The target is a PadR family transcriptional regulator from a Clostridiaceae bacterium. The site is a surface of helices, strands and a short loop, rich in charged side chains with a few hydrophobic ones among them. The binder is an antibody Fv, numbered sequentially along each chain rather than by an antibody scheme.

Target sequence: MNQTNPKSGTAEGMRDNFKKATVEMLILHLLSEKTMYVYQMIQDIEILSKGHYKVATLYPAIYRLQKFGYIEEHDKKVSEDNRLRRYYRITDAGHVYLKALKDDYNHLSKGVQSILKSHPQ

Starting design: VH: EVQLVQSGAEVKKPGESLRISCKGSGYNFTSYRITWVRQMPGKGLEWMGRILPLVSDTNYSPSFQGHVTISADKSISTAYLQWSSLKASDTAMYYCARTDADLGGAFDYWGQGTLVTVSS VL: DIQMTQSPSSLSASVGDRVTITCRASQSRVSSFNWYQQKPGKAPKLLIYAVSNLQSGVPSRFSGSGSGTDFTLTISSLQPEDFATYYCQQLDYRGLYTFGQGTKVEIK

The predicted pose of the binder on its target:
């Protein structure tokens, strides 16, 4: 018998699923403005979400985005903190994907809010 | 050699429409954002907004949202800035520039500017 | 909205002087910070990108520094061709740009 996720049916498990469903969109959004290294992206997600969206690692998402051709390694260069970092760049395919992700997210989010605010009478 | 060439100076009256252009060459036009910057006579630079031509994705400064339209035609490597009804306060120099993500999003190449004069 | 306060608004200096121009962001959520030079009748020109990186073709007498909310452009020894107006610019994480109001550098 296959093991189920031990967080299944919990709020923590649903938060994890939400992050898995959205983190690629956030990575692509950040990279759409400028090239960045992974630790910079992790920090920026936490800061910009005001602590509401924390991630320990982005490696699985970065690997997927690279595998599908939505991002690529750009350069190794010395960052603002004087460390040699591997920078990532969004590709043209990544820009097209990001637009689709943002559009879908916006449509679904509006629908969810409409339902949550409804008062069946 | 990256170049941005803007359309020529314009003299218009209040209430008229106008579209000015910025043609990019020497690079992959669709993959870089084109930004628009206003400079009123004797004043500083004001960022108006930008477009990524590849997907027609626009972002506007709150000060200009709803006052201008930014668009692009990928087939001729050209971005546009457009007013549906000009005001005297639109009198300014307008620059286009390319945004370079490798330079932290800085504007590395600029057009020569288009002077727009709106007077009655 | 992030506001950029550039100081001074103007200054007079002699050839050879060290010139310092500062910009303060109203918030510490700056994603990137850049400096531009503009001469009368000309389009602006990029000098410094990503805080401290010198654009190709810009003389080494120009330097940039800063972090958080406070950023500085320095000209170590002012030359005749440096009389111009200088603008700082920030990029925030929403993808919005804001320019400082400019600093006019004039010959004394």
């Amino acid at each position: 018998m296959n093991q189920t996720n031990p967080k299944s049916g919990t709020a923590e498990g649903m938060r994890d699923n939400f992050k898995k469903a959205t983190v690629e969109m956030l990575i692509l959004h950040l990279l759409s403005e400028k090239t960045m290294y992974v630790y910079q992206m992790i920090q920026d997600i936490e800061i910009l979400s005001k602590g509401h969206y924390k991630v320990a690692t982005l490696y699985p998402a970065i690997y997927r985005l690279q595998k599908f051709g939505y991002i690529e390694e750009h350069d190794k260069k010395v960052s603002e903190d004087n460390r040699l970092r591997r920078y990532y760049r969004i590709t043209d395919a990544g820009h097209v994907y990001l637009k689709a992700l943002k559009d879908d997210y916006n449509h679904l989010s509006k629908g969810v809010q409409s339902i949550l605010k409804s008062h069946p009478q | 050699e990256v170049q941005l060439v803007q359309s020529g100076a314009e003299v218009k009256k209040p209430g008229e429409s106008l579209r000015i252009s910025c043609k990019g060459s020497g690079y992959n036009f669709t993959s870089y954002r084109i930004t628009w910057v206003r400079q009123m006579p004797g004043k500083g630079l004001e960022w108006m907004g930008r477009i990524l031509p590849l997907v027609s994705d626009t972002n506007y400064s709150p000060s200009f949202q709803g006052h201008v339209t930014i668009s692009a035609d990928k087939s001729i490597s050209t971005a546009y800035l457009q007013w549906s009804s000009l005001k005297a306060s639109d009198t300014a120099m307008y620059y286009c520039a390319r945004t370079d993500a490798d330079l932290g999003g800085a504007f590395d190449y600029w057009g020569q500017g288009t002077l727009v004069t709106v007077s009655s | 909205d992030i506001q950029m306060t550039q100081s001074p608004s103007s200054l007079s200096a002699s050839v050879g002087d060290r010139v310092t121009i500062t910009c303060r962001a109203s918030q510490s959520r700056v994603s990137s910070f850049n400096w531009y030079q503009q001469k009368p009748g000309k389009a602006p020109k990029l000098l410094i990108y990503a805080v401290s990186n010198l654009q190709s073709g810009v003389p080494s007498r120009f330097s940039g520094s800063g972090s958080g909310t406070d950023f500085t452009l320095t000209i170590s020894s002012l030359q005749p061709e440096d009389f111009a107006t200088y603008y700082c610019q920030q990029l925030d994480y929403r993808g919005l740009y804001t320019f400082g109001q400019g600093t006019k550098v004039e010959i004394k």

Every structure here is a computer model, and every effect on binding is predicted from those models rather than measured. Each round tests one or more swaps on the incumbent, the best design so far.

The first round tries heavy-chain R33→M + V55→I + D102→I + G105→S. R33 hydrogen-bonds to the backbone of target S32, V55 rests against target V96 and K99, and G105 grazes target E33 and K34. D102 lies against target H74, hydrogen-bonds to it and forms a salt bridge with target R89. Where does this variant land relative to the incumbent?

Far below it in predicted binding. The variant has no reliable placement on the target. Losing the polar groups of R33 and D102 is a plausible cause, but no single swap can be blamed.

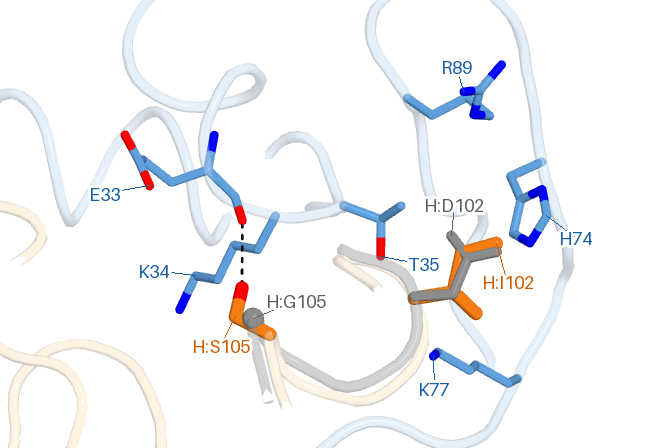
Heavy-chain D102→I and G105→S near target E33, K34, H74 and R89, with old side chains gray, new ones orange and target residues blue. Dashes in these pictures mark polar contacts in a single prediction; the text counts only contacts that most of the models share.

In CDR-H3, heavy-chain A101 sits against target K34 and makes a backbone-to-backbone hydrogen bond with target T35. Does A101→L damage binding?

It doesn't; predicted binding is about level, and the incumbent stays. The antibody docks differently, however, with L101 against target D92 and H95. The larger side chain may fit poorly beside the target's loop, with the new arrangement making up the loss.

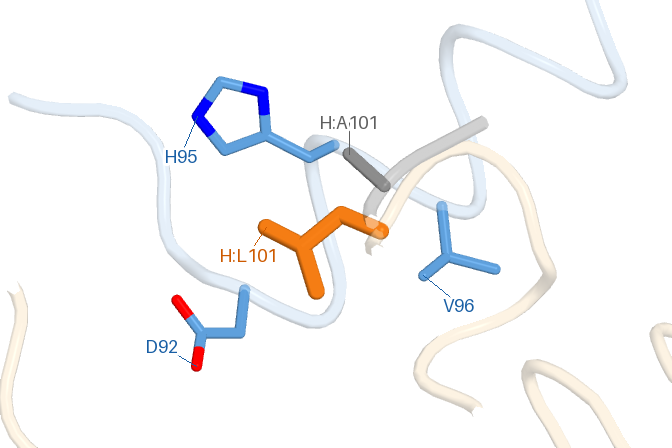
Heavy-chain A101→L with target D92, H95 and V96, the old binder laid onto the new pose.

Next comes heavy-chain R33→Q + G105→R with light-chain S32→T + G95→S. R33 holds the target's S32 backbone, while the other three only brush target E33, K34 or both. Is this a better binder, a worse one or an equivalent?

A far worse one, by prediction, with no dependable binding mode. Besides removing the arginine, the swaps enlarge three small residues close to the target, so crowding may contribute.

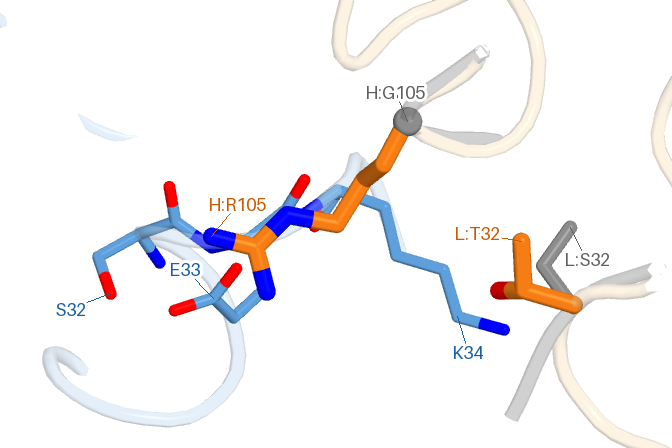
Heavy-chain G105→R and light-chain S32→T near target S32, E33 and K34, the variant laid onto the earlier pose.

Heavy-chain L52, in CDR-H2, leans on the helical target residue H95. What verdict would you give L52→N?

Strongly unfavourable; predicted binding falls steeply, and the model cannot settle on a placement. Asparagine is close to leucine in size but polar, which suggests that this docking relies on a nonpolar surface against the histidine ring.

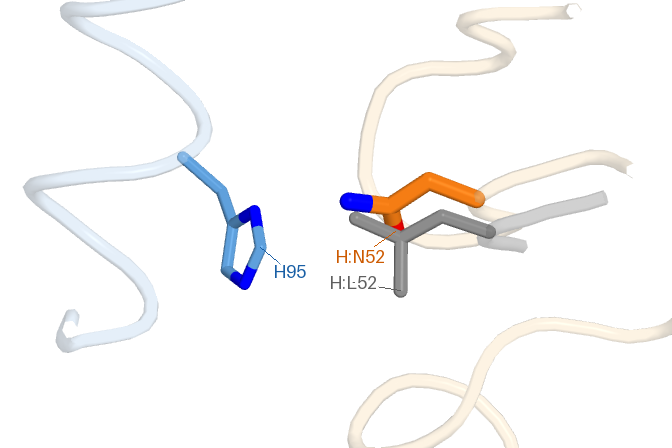
Heavy-chain L52→N beside target H95.

Now take heavy-chain R33→F + L52→T + G104→R with light-chain G95→S. R33 and L52 engage target S32 and H95 respectively, while G104 skims target K34 and G95 skims target E33. Does the combination make a better binder?

No, it is predicted to be much the same, and the incumbent stays. The antibody again docks differently. F33 now covers target H95, T52 has no lasting contact, and R104 just reaches target V96. Light-chain S95 lies against target D92 and hydrogen-bonds to target T91 and the backbone of D92 and A93. These contacts seem to compensate, so the tie says little about what the original arrangement tolerates.

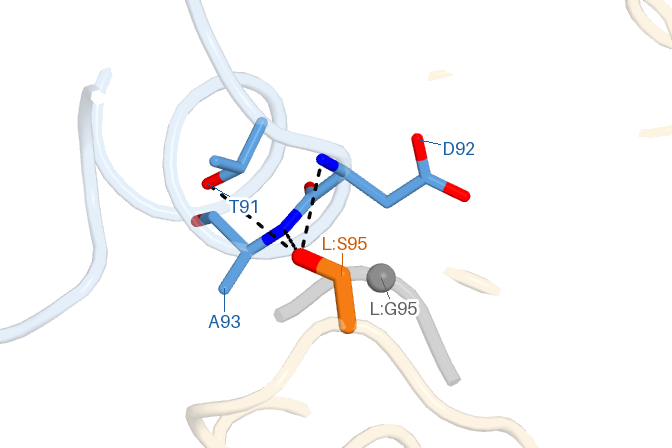
Light-chain G95→S with target T91, D92 and A93, the old binder laid onto the new pose.

Another round combines heavy-chain S31→N + L54→M + G105→Y with light-chain R29→Y. S31 hydrogen-bonds to target D92, L54 lies against target D92 and V96, and G105 grazes target E33 and K34. R29 sits near the like charge of target K50. Where does the variant stand against the incumbent?

Far below it, as modelled, with no trustworthy placement. Any relief of charge repulsion is evidently not enough. A tyrosine may be too bulky at heavy-chain 105, though the swaps cannot be separated.

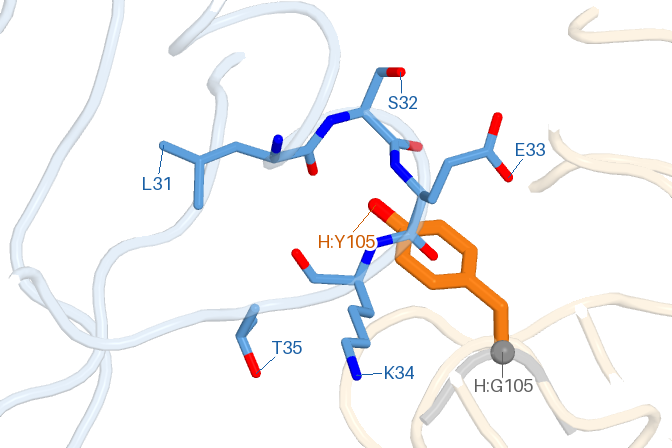
Heavy-chain G105→Y near target residues L31 to T35, the variant laid onto the earlier pose.

Heavy-chain R33→G, on its own, removes the CDR-H1 side chain at the position that hydrogen-bonds to the target's S32 backbone. Does it harm binding?

It does; predicted binding suffers greatly, and no convincing complex emerges. The arginine probably anchors this docking, although glycine could also loosen the antibody's own structure. That fits the earlier rounds, where every variant lacking R33 either loses its placement or finds another.

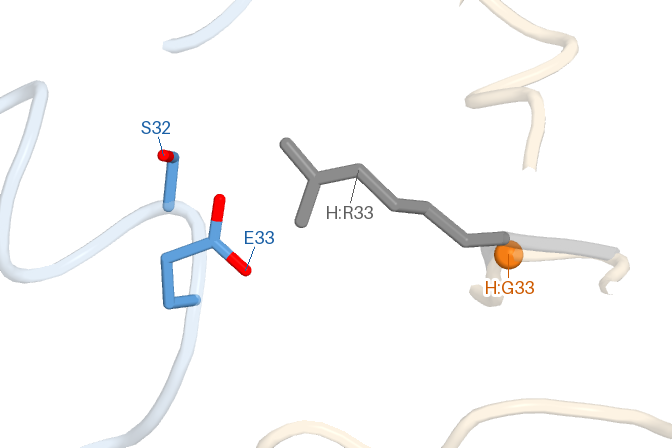
Heavy-chain R33→G near target S32 and E33, the variant laid onto the earlier pose.

Heavy-chain D57, in CDR-H2, has no consistent contact with the target. Does D57→E give a better, worse or equivalent binder?

A better one, by prediction, and it becomes the incumbent. E57 forms a salt bridge with target K102. Glutamate keeps the negative charge and adds one methylene, apparently enough to reach the lysine.

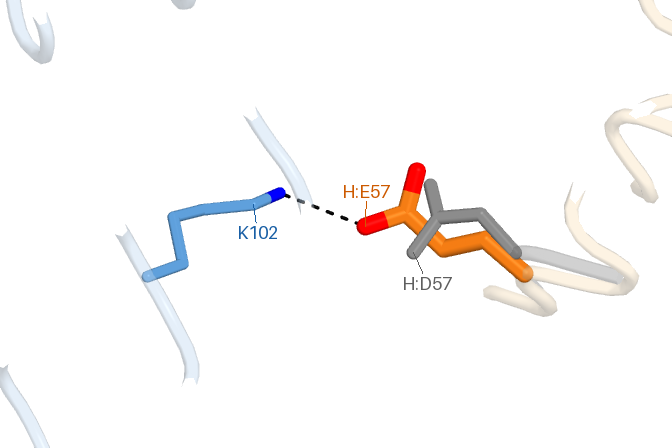
Heavy-chain D57→E with target K102.

Light-chain R94, in CDR-L3, also makes no lasting contact with the target. What is your verdict on R94→F?

Favourable; predicted binding goes up, and this variant takes over. F94 makes no steady contact either. Its neighbour, light-chain Y93, regains a hydrogen bond and close contact with target D44, both present at the start but missing from the previous incumbent's model. The benefit may therefore be indirect, through the shape of the loop.

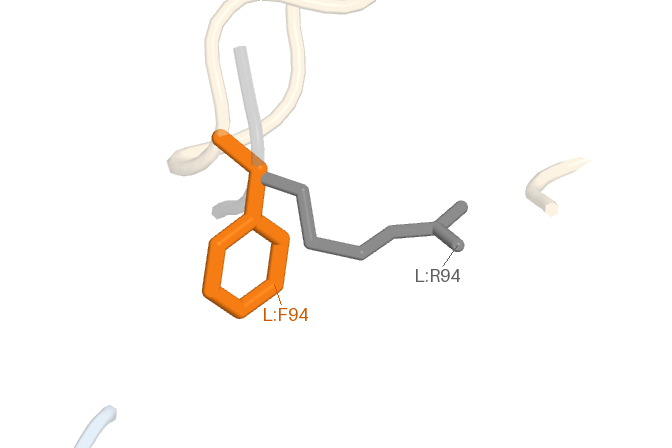
Light-chain R94→F, with no target residue close enough to draw.

Consider heavy-chain N28→K + V55→I + D102→N with light-chain V30→I. N28 just reaches target D92, V55 rests on target V96 and K99, and V30 has no stable contact. D102 lies against and hydrogen-bonds to target H74, makes a backbone hydrogen bond with target K77 and pairs with target R89. Do these swaps improve the binder?

Yes, they are predicted to, and all four carry forward. K28 forms a salt bridge with target D92, I55 keeps the valine's contacts, and I30 stays uninvolved. N102 holds on to target H74 but gives up K77 and R89. Elsewhere, heavy-chain L54 loses target V96 and heavy-chain E57 loses target K102. The new salt bridge could explain the gain, but it is not tested alone.

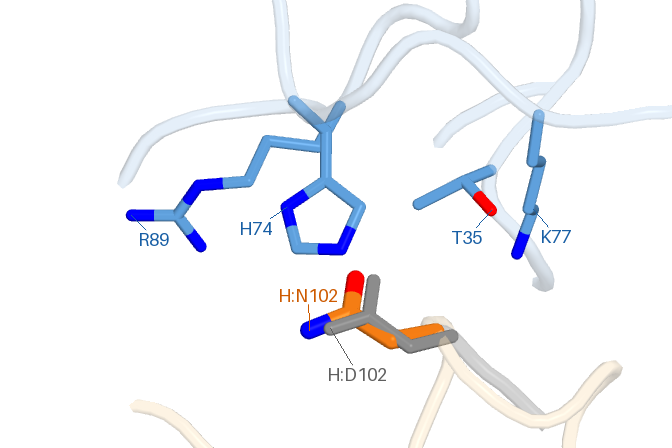
Heavy-chain D102→N with target T35, H74, K77 and R89.

Light-chain Y93 nestles against target D44 and L48 and hydrogen-bonds to D44. Where does Y93→F land relative to the incumbent?

On par with it in the predictions, so the tyrosine stays. F93 loses the bond to D44, but still lies against both residues and gains a backbone hydrogen bond with target H29. The ring seems to matter more than the hydroxyl.

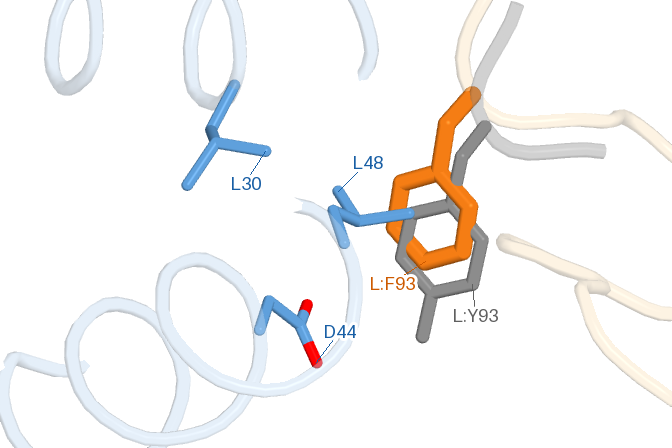
Light-chain Y93→F with target L30, D44 and L48.

Heavy-chain N102→R + G104→A + G105→D now joins light-chain Y93→D. N102 engages target H74, both glycines brush target K34, G105 also brushes target E33, and Y93 covers target D44 and L48. Does this set damage binding?

It does; predicted binding drops sharply, and the placement becomes uncertain. In the incumbent's arrangement, D93 would trade a ring for an acid beside target D44, D105 would approach target E33, and R102 would lie near target R89. Repulsion or crowding could be responsible, but the causes cannot be untangled.

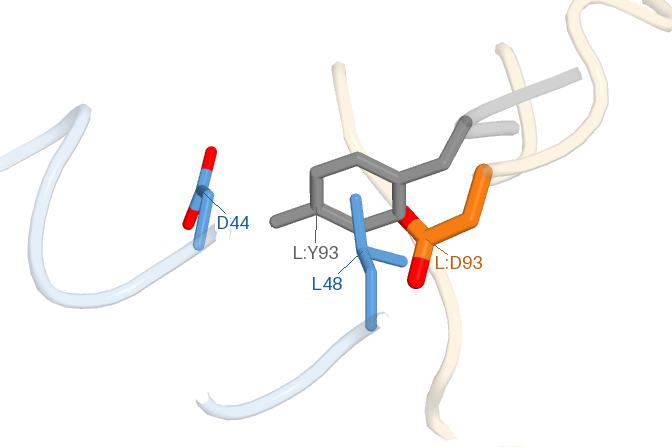
Light-chain Y93→D near target D44 and L48, the variant laid onto the earlier pose.

Light-chain S31, in CDR-L1, makes both backbone and side-chain hydrogen bonds with target K34. Is S31→D better, worse or equivalent?

Worse, according to the model, and the serine stays. D31 keeps the backbone bond, presses against K34 and forms a salt bridge with it, but also sits close to target D44. Repulsion from that acid probably outweighs the new pairing.

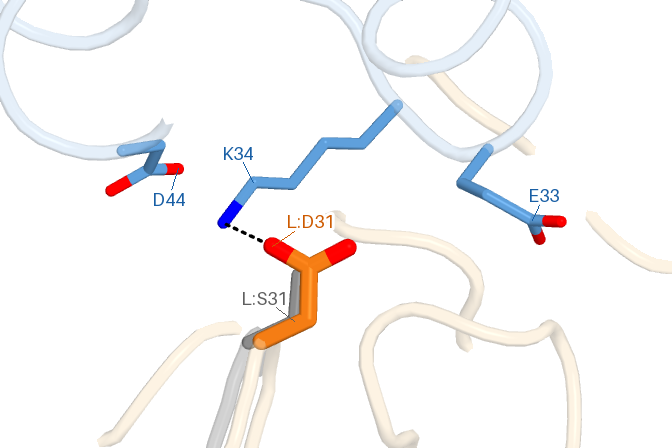
Light-chain S31→D with target E33, K34 and D44.

Heavy-chain S31 hydrogen-bonds to target D92. What verdict would you give S31→R?

Unfavourable; predicted binding goes down, and the incumbent stands. R31 forms salt bridges with target E72 and D92, yet comes close to target R89. That like charge, and perhaps the cost of fixing a long, flexible side chain, may exceed the gain.

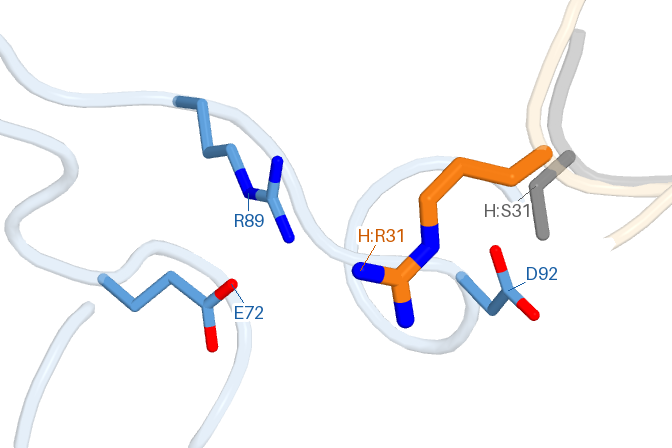
Heavy-chain S31→R with target E72, R89 and D92.

The best design overall carries heavy-chain N28→K + V55→I + D57→E + D102→N and light-chain V30→I + R94→F. It is predicted to bind far better than the start, though confidence in its modelled interface is only moderate.

Final design: VH: EVQLVQSGAEVKKPGESLRISCKGSGYKFTSYRITWVRQMPGKGLEWMGRILPLISETNYSPSFQGHVTISADKSISTAYLQWSSLKASDTAMYYCARTDANLGGAFDYWGQGTLVTVSS VL: DIQMTQSPSSLSASVGDRVTITCRASQSRISSFNWYQQKPGKAPKLLIYAVSNLQSGVPSRFSGSGSGTDFTLTISSLQPEDFATYYCQQLDYFGLYTFGQGTKVEIK

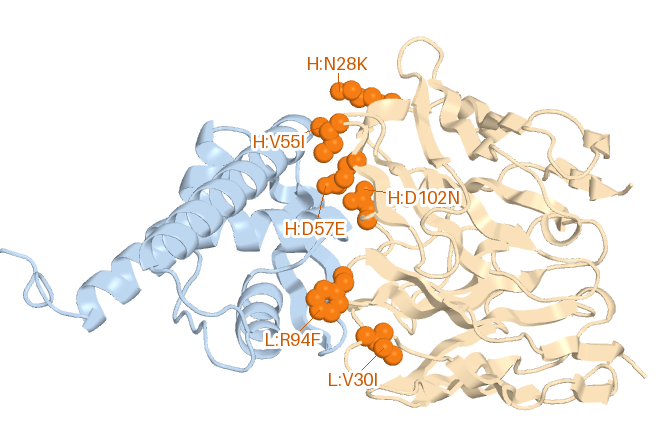
The whole final complex, with the target pale blue, the binder pale orange and side chains that differ from the start as orange spheres.

Around the target's loop, the predictions favor arginines at heavy-chain 33 and 50, reaching the target's S32 backbone and E33, and a small heavy-chain A101 against target K34 and T35. Along the helix bearing target D92, H95, V96 and K99, they favor hydrophobic side chains at heavy-chain 52, 54 and 55, with heavy-chain K28 and S31 meeting D92. Target H74 accepts aspartate or asparagine at heavy-chain 102, and target D44 and L48 suit an aromatic ring at light-chain 93. Light-chain S31 gives target K34 a neutral partner. Heavy-chain E57 and light-chain F94 each help when introduced, though neither has a steady contact in the final model.

The predictions argue against removing heavy-chain R33 or making heavy-chain 52 polar, since such variants lose this docking. Every variant replacing heavy-chain G105 fares badly too, though always alongside other swaps. They also discourage aspartate at light-chain 31 and arginine at heavy-chain 31: where the target's acids and bases lie close together, a new salt bridge can bring a repulsive neighbour with it.